# Nanobody variants against Tai4

The target is Tai4, a type VI secretion system amidase immunity protein from Enterobacterales.

Target sequence: MKIRLLILMLLITSQSWGRQQTPREQAKQMAEAACLFQYEVINSRFTLGFPEEKAIQTSTIILTNYLEKNKKIAGDKFLSSIQRNIISQLRELEVNKEAVQQLKSPPLDFKDKFLSSCNGMKTEQLEAMHVFD

Starting nanobody sequence: EVQLVESGGGVVQPGRSLRLSCAASGFKFSYYALHWVRQAPGKGLEWIGNIHPFMEPIYNPSLKSLVTISRDDSTNTLYLQMNSLRAEDTAIYYCARSYPFSRRFDYWGKGTLVTVSS

Predicted structure:
Amino acid sequence: MKIRLLILMLLITSQSWGRQQTPREQAKQMAEAACLFQYEVINSRFTLGFPEEKAIQTSTIILTNYLEKNKKIAGDKFLSSIQRNIISQLRELEVNKEAVQQLKSPPLDFKDKFLSSCNGMKTEQLEAMHVFD
Amino acid sequence: EVQLVESGGGVVQPGRSLRLSCAASGFKFSYYALHWVRQAPGKGLEWIGNIHPFMEPIYNPSLKSLVTISRDDSTNTLYLQMNSLRAEDTAIYYCARSYPFSRRFDYWGKGTLVTVSS
């Protein structure tokens, strides 16, 4: 039993056991979290028609569950920063009636295109800032 | 280095059409919103519209029937089609870049002059 268990632990690659993520991996995961939150706020507010406060509250729950499921330590400071930036952008977007009307019935591929563009841009921004070095 | 270079301006008669181009370089064209803005002589800046990589163009409601914005990601080029031009459309036309969903522009072109006169 003990020798067999020790052999199994030794056969587990160092990549999958006990290794912390690289700064690049952390930047990518944080970008994905931030972009998921931004998408969920837009979808809740404009596509589903929730009031601003509920859209942010619901999307915050989704983000928090995503971070917990992926065992991320992104604390209240990170969440507050993302929320502040998204609220500002949301209010700027709301005064553009044409954009709002389009987001009520967005293109079928809106989510995939938005997340792809957002993930790429934010990963590059976070890497260039060396936040996780 | 981020560059935005407008072209296609000139003198046109009222009622005619004109297409302006903006050649973009030095950044990932598909990551940003791109805008057309104009400034008539003695007037403030007027936002014409924008286009994101993930949605249809968005226009200033007062200009929507007169203009069409498009982008070509294979050539990194933004276009402004203007129809039924009037003397009041005489302006310097700029392209500008922003983060998505923002009208805070971080880079501007030098502009191209459009003069609508008989």
């Amino acid at each position: 039993m003990k020798i067999r268990l020790l052999i199994l632990m030794l056969l587990i690659t160092s990549q999958s056991w006990g290794r912390q993520q690289t700064p690049r991996e952390q930047a990518k995961q944080m970008a994905e979290a931030a972009c998921l939150f931004q998408y969920e706020v837009i979808n809740s507010r404009f596509t589903l028609g929730f009031p601003e406060e509920k859209a942010i509250q619901t999307s915050t729950i989704i983000l928090t569950n995503y971070l917990e499921k992926n065992k991320k330590i992104a604390g209240d400071k990170f969440l507050s920063s993302i929320q502040r930036n998204i609220i500002s952008q949301l209010r700027e977007l709301e005064v553009n009636k044409e954009a709002v009307q389009q987001l009520k019935s967005p293109p079928l591929d809106f989510k995939d295109k938005f997340l792809s563009s957002c993930n790429g841009m934010k990963t590059e921004q976070l890497e260039a800032m060396h936040v996780f070095d | 280095e981020v560059q935005l270079v407008e072209s296609g301006g000139g003198v046109v008669q009222p009622g005619r059409s004109l297409r302006l181009s903006c050649a973009a370089s030095g950044f990932k064209f598909s990551y940003y919103a791109l805008h057309w803005v104009r400034q008539a002589p003695g007037k403030g800046l007027e936002w014409i519209g924008n286009i994101h990589p993930f949605m249809e163009p968005i226009y200033n409601p007062s200009l929507k029937s007169l203009v069409t914005i498009s982008r070509d990601d294979s050539t990194n080029t933004l276009y402004l089609q203007m129809n039924s031009l009037r003397a009041e459309d005489t302006a310097i036309y700029y392209c500008a870049r922003s983060y998505p969903f923002s009208r805070r522009f971080d880079y501007w072109g030098k502009g191209t002059l459009v003069t609508v006169s008989s």

All structures and outcomes here are model predictions, not experimental results.

## CDR2 and the helix around target Phe114

Carrying lysine in place of Phe54 and isoleucine in place of Pro100 (numbered sequentially along the chain), the binder is predicted to bind far worse than the starting design, which remains the current lead. Phe54 in CDR2 rests against target Phe110, Lys113, Phe114 and Ser117, and Pro100 in CDR3 against target Met121. The variant has no reliable pose. A charge probably suits the aromatic patch poorly, though either mutation could be responsible.

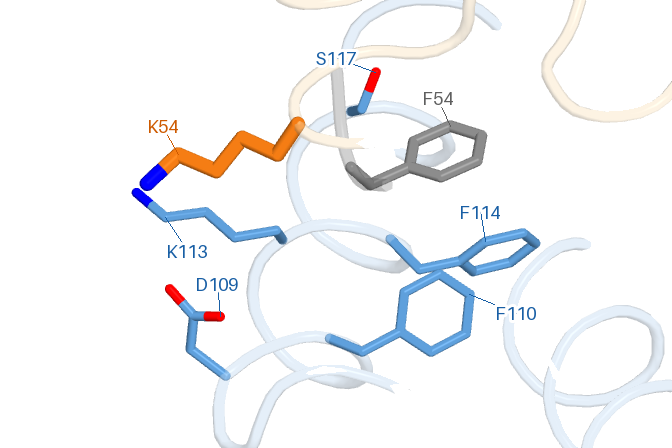
Lysine in place of Phe54 near target Phe110 and Phe114, with the old side chain gray, the new one orange and target residues blue. Here and below, any dashes link polar atoms that lie close in one sampled model; the text goes by what most predictions agree on, which may be fewer bonds.

For binding to Tai4, tyrosine in place of Phe54 with phenylalanine in place of Tyr99 is predicted to be very harmful. This round adds a hydroxyl at the aromatic patch and removes the one through which CDR3 Tyr99 hydrogen-bonds to target Gln125. Either might explain why no dependable complex emerges.

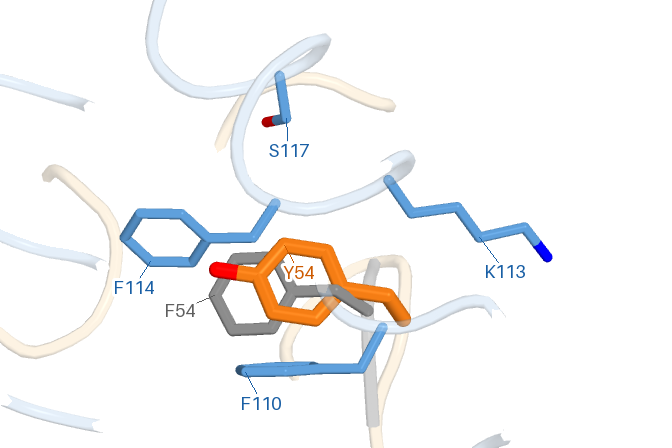
Tyrosine in place of Phe54, beside target Phe110 and Phe114.

Relative to the current lead, leucine in place of Phe54 with isoleucine in place of Arg103 seems to strongly disfavor the modelled complex. Leucine is hydrophobic but lacks a flat ring. Arg103 bonds to target Glu92 through its backbone, so with the pose uncertain, its side chain's role is unclear.

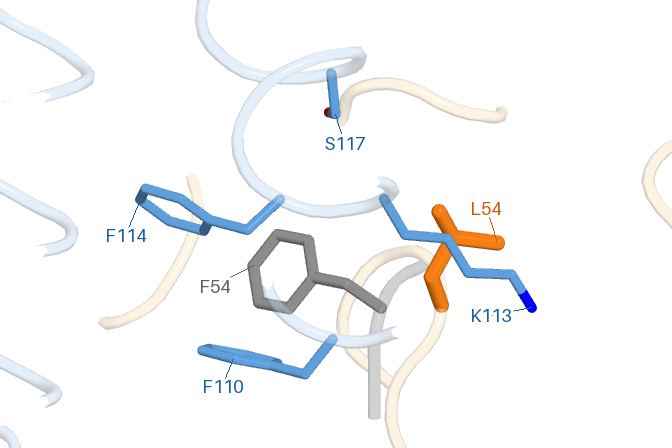
Leucine in place of Phe54, overlaid on the earlier pose near target Phe110 and Phe114.

Leucine in place of Tyr31 with tyrosine in place of Phe54 is expected to lower affinity. Tyr31 in CDR1 lies across target Gly120, Met121 and Glu124, which leucine may cover less well. The variant cannot be placed reliably, and the effect of Tyr54 is again not isolated.

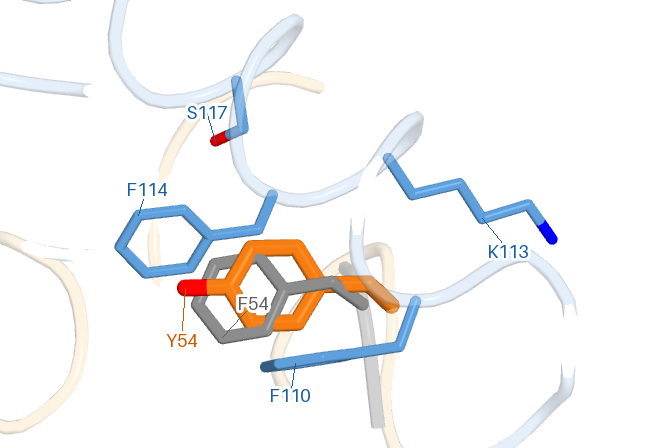
Tyrosine in place of Phe54, with target Phe110, Lys113, Phe114 and Ser117.

## Around target Glu92, Gln102 and Glu124

Carrying histidine in place of Arg104, the binder is predicted to bind about as well as the current lead, which is retained. The CDR3 arginine forms a salt bridge with target Glu92, whereas histidine makes no lasting contact. That bridge therefore appears dispensable.

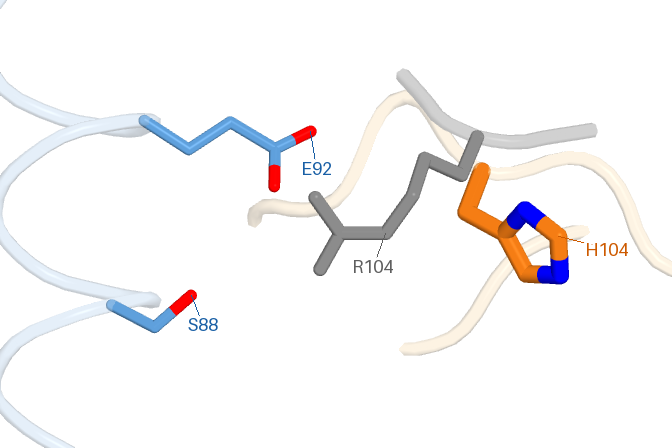
Histidine in place of Arg104, near target Ser88 and Glu92.

For binding, glycine in place of Met55 is computed to be harmful. This CDR2 methionine nestles against target Ala99, Gln102 and Leu103, and the pose is uncertain without it. Glycine probably sacrifices hydrophobic packing and may loosen the loop.

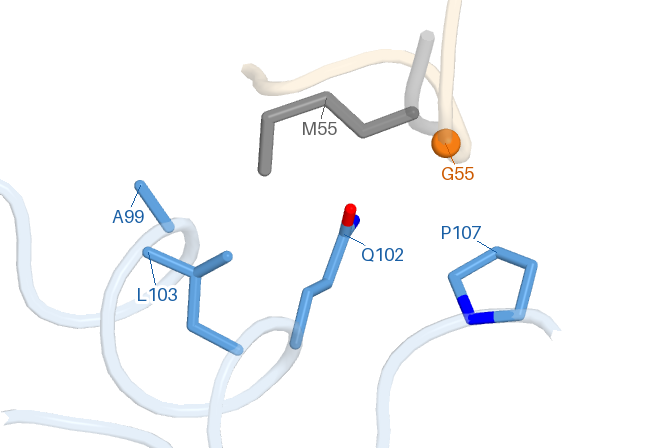
Glycine in place of Met55, near target Ala99, Gln102 and Leu103.

Relative to the current lead, serine in place of Phe27 with serine in place of Arg103 seems to favor the modelled complex, and both carry forward. Phe27 has no stable target contact, but Ser27 hydrogen-bonds to target Glu124, as binder Tyr32 and the Lys28 backbone now do. Position 103 loses its backbone bond and only grazes target Glu92, while binder Ser30 loses its bond to target Ser117. The polar network around Glu124 plausibly outweighs these losses, although neither mutation is tested alone.

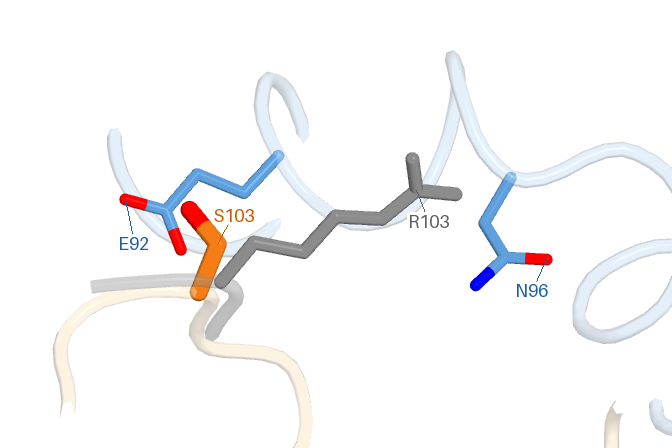
Serine in place of Arg103, near target Glu92 and Asn96.

## The surfaces at target Leu93 and Ala99

Asparagine in place of Lys28 with lysine in place of Phe101 is expected to lower affinity sharply. Lys28 reaches target Glu124 through its backbone, while Phe101 in CDR3 sits against target Ile42 and Leu93. No credible pose results, perhaps because a charged group is costly on that nonpolar surface.

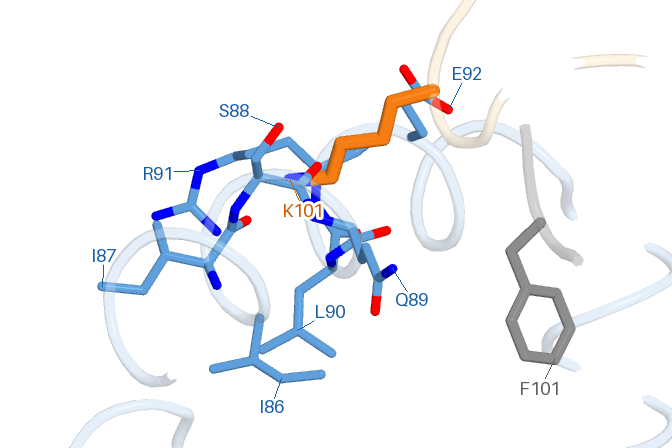
Lysine in place of Phe101, overlaid on the earlier pose near target Ser88, Gln89 and Glu92.

Carrying tyrosine in place of Ser27 and aspartate in place of Ile58, the binder is predicted to bind far worse. Ile58 in CDR2 touches target Glu98 and Ala99, where aspartate could meet charge repulsion. Tyrosine may also disrupt the Ser27 bond to target Glu124, but no reliable pose supports either explanation.

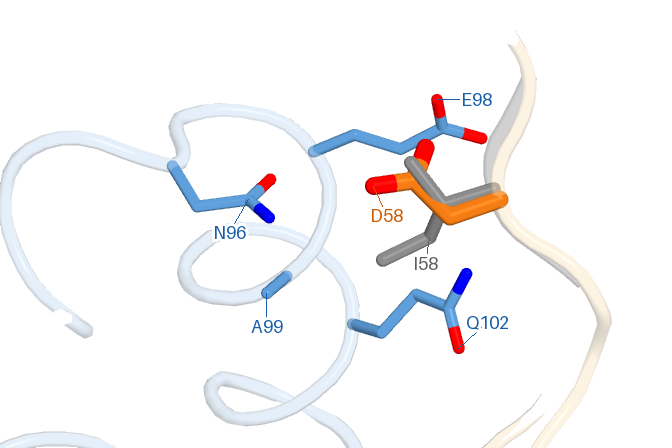
Aspartate in place of Ile58, overlaid on the earlier pose near target Glu98 and Ala99.

For binding, asparagine in place of Tyr59 with proline in place of Phe101 is predicted to be very harmful, leaving the complex poorly defined. Tyr59 only brushes target Glu98. The likelier cause is proline, which removes the aromatic ring from target Ile42 and Leu93 and constrains the CDR3 backbone.

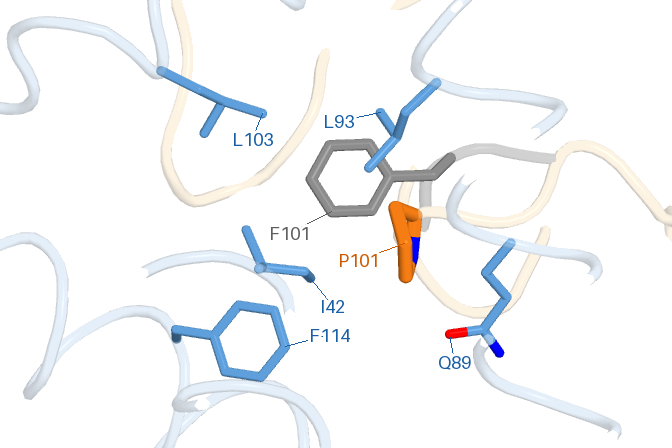
Proline in place of Phe101, near target Ile42 and Leu93.

Relative to the current lead, glutamine in place of Phe54 with histidine in place of Ile58 seems to strongly disfavor the modelled complex. Both mutations make hydrophobic CDR2 positions more polar, presumably weakening the packing at target Phe110, Phe114 and Ala99. The new contacts cannot be assigned.

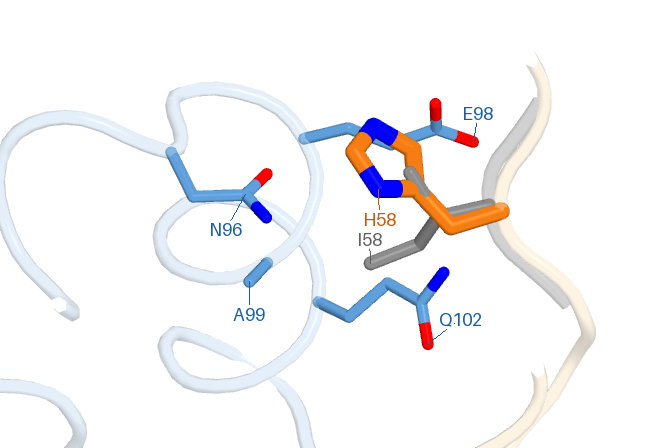
Histidine in place of Ile58, overlaid on the earlier pose near target Glu98 and Ala99.

## CDR3 and CDR2 around target Gln89 and Ser117

Arginine in place of Ser102 in the binder is expected to raise affinity, and this variant becomes the current lead. Serine scarcely reaches target Glu92. Arginine forms a salt bridge with it, hydrogen-bonds to target Asn85 and Ser88, and lies along Ser88 and Gln89. Binder Pro100 and Phe101 also gain contacts with Gln89. The gain belongs to this single mutation, probably because a long, positive side chain complements this polar helix face.

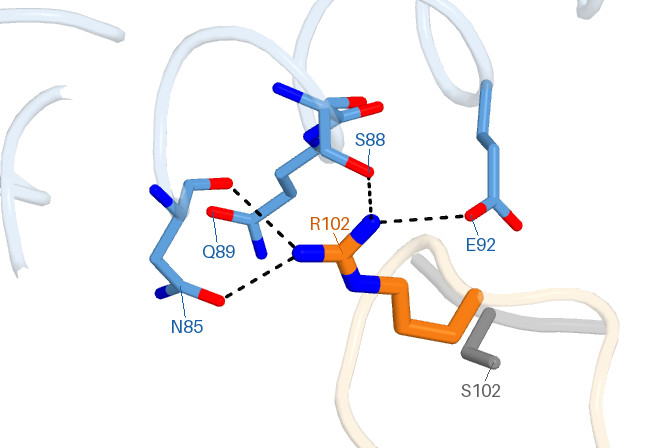
Arginine in place of Ser102, with target Asn85, Ser88, Gln89 and Glu92.

Carrying tyrosine in place of Pro53 and phenylalanine in place of Pro100, the binder is predicted to bind better, and both mutations join the current lead. Tyr53 settles against target Lys113 and Ser117, which proline only skims. Phe100 keeps the backbone bond to target Gln89 and trades contact with Met121 for Phe114, Ser117 and Cys118. Elsewhere, binder Tyr32 gains a bond to target Gln125, and binder Ser30 takes over from Tyr31 in bonding to Ser117. The larger rings probably fill the interface better, though their contributions cannot be separated.

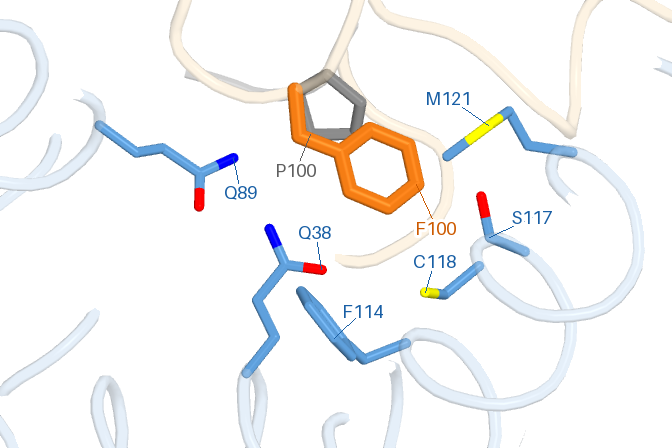
Phenylalanine in place of Pro100, near target Phe114, Ser117 and Cys118.

For binding, glycine in place of Ser30 with leucine in place of Phe100 is computed to be harmful. Both positions keep their backbone bonds, but leucine contacts target Met121 instead of Phe114, which binder Phe101 now touches. Binder Lys28 loses its bond to target Glu124, and Tyr53 its contact with target Ser117. Weaker aromatic packing or a more flexible CDR1 could account for the decline.

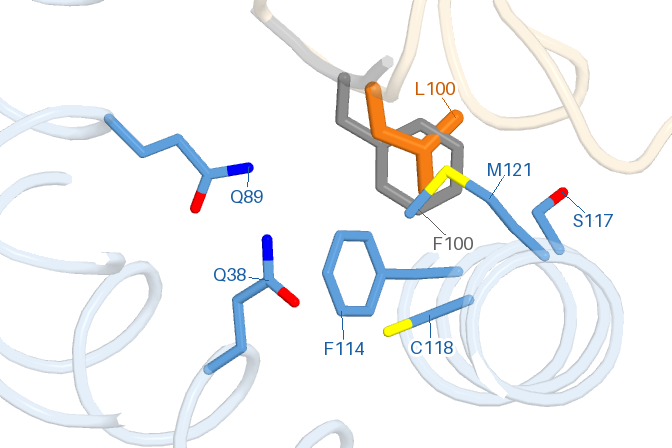
Leucine in place of Phe100, near target Phe114, Cys118 and Met121.

Relative to the current lead, leucine in place of Tyr53 with glycine in place of Arg102 seems to strongly disfavor the modelled complex, and no trustworthy pose remains. Glycine cannot reproduce the arginine's side-chain bonds to target Asn85, Ser88 and Glu92, and leucine may fit target Lys113 and Ser117 less well.

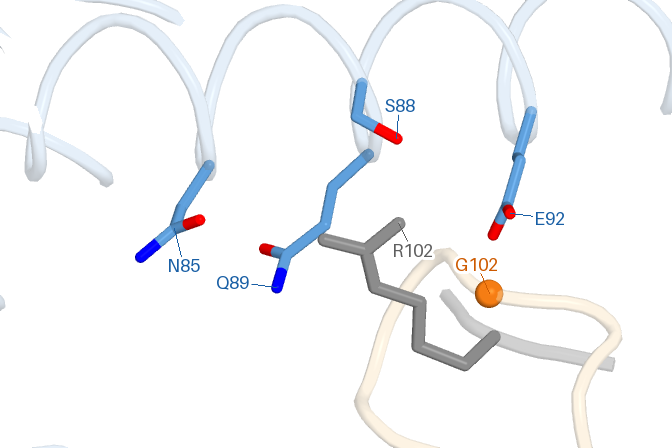
Glycine in place of Arg102, near target Asn85, Ser88 and Glu92.

Glycine in place of Met55 with isoleucine in place of Phe100 is expected to lower affinity greatly. Gly55, which removes the side chain facing target Leu103, is already unfavorable alone in an earlier round. Branched isoleucine may add a poor fit at target Phe114, though the binder's placement is uncertain.

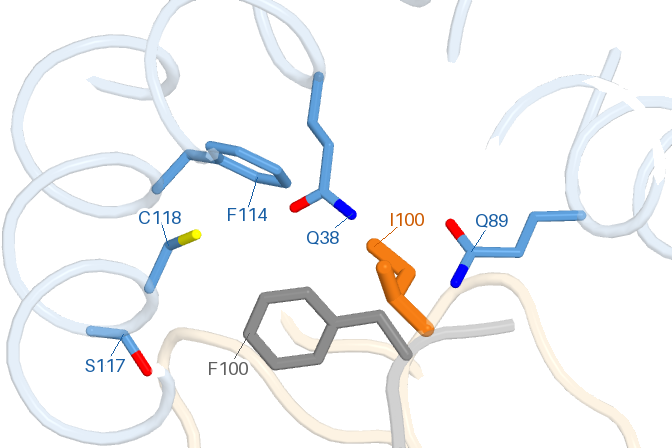
Isoleucine in place of Phe100, near target Phe114, Ser117 and Cys118.

Carrying isoleucine in place of Phe54 and tryptophan in place of Phe101, the binder is predicted to bind far worse. Ile54 stays on the aromatic patch but loses target Ser117. Trp101 keeps target Leu93 while exchanging Ile42 and Gln89 for Leu103 and Phe114. Binder Tyr31, His52 and Tyr53 gain hydrogen bonds, while Ser30, Tyr99 and Phe100 lose theirs. The altered shapes appear to shift the loops into a less favorable arrangement.

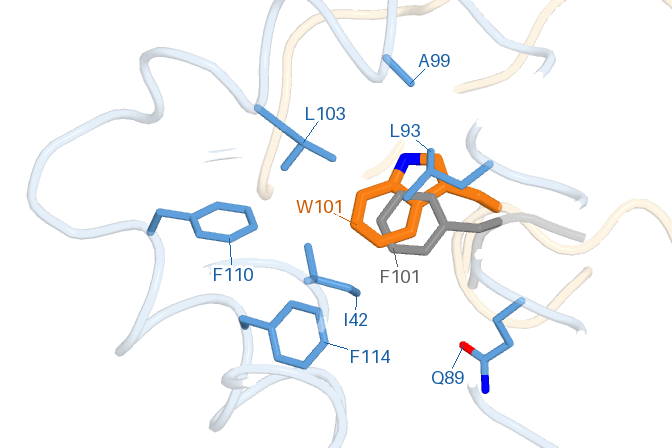
Tryptophan in place of Phe101, near target Ile42, Leu93, Leu103 and Phe114.

For binding, glutamine in place of Met55 with valine in place of Phe100 is predicted to be very harmful. Glutamine brings a polar amide to the position facing target Ala99 and Leu103, and valine is probably too short to span target Phe114, Ser117 and Cys118. Without a dependable pose, both explanations are tentative.

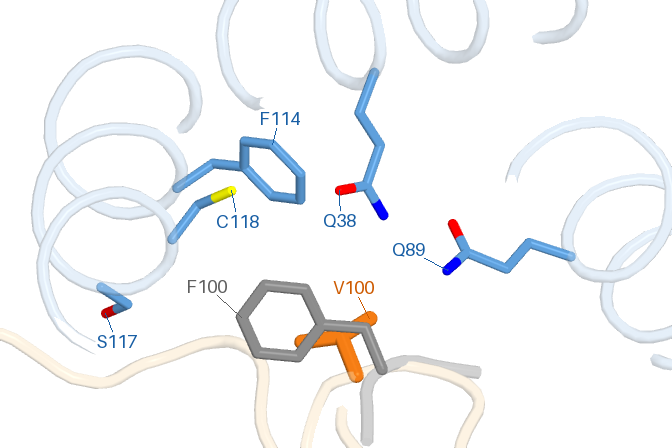
Valine in place of Phe100, near target Phe114, Ser117 and Cys118.

## The whole interface

The best design carries Ser27, Tyr53, Phe100, Arg102 and Ser103, and is predicted to bind far better than the start, with a confidently modelled interface.

Its sequence: EVQLVESGGGVVQPGRSLRLSCAASGSKFSYYALHWVRQAPGKGLEWIGNIHYFMEPIYNPSLKSLVTISRDDSTNTLYLQMNSLRAEDTAIYYCARSYFFRSRFDYWGKGTLVTVSS

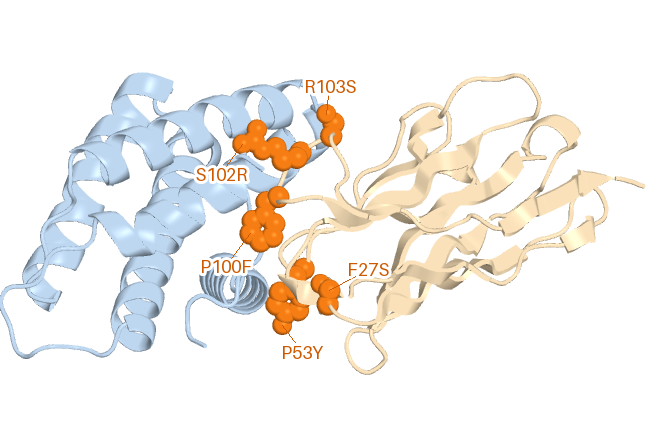
The whole complex, with Tai4 pale blue, the binder pale orange and side chains that differ from the start as orange spheres.

The predictions favor a hydrophobic center. Binder Tyr53, Phe54 and Phe100 set aromatic rings against the helix bearing target Phe114, and Phe101 covers target Ile42 and Leu93. Binder Met55 and Ile58 supply nonpolar bulk around target Ala99.

Around that center, they favor polar partners: arginine at binder position 102 for target Asn85, Ser88 and Glu92, and hydroxyl groups at 27, 32 and 99 for target Glu124 and Gln125. The salt bridge from binder Arg104 appears optional.

They disfavor glycine at binder position 55. On the less direct evidence of paired mutations, they also argue against replacing Phe54, Phe101 or Arg102, putting polar or acidic residues at 58, and exchanging the ring of Phe100 for an aliphatic side chain.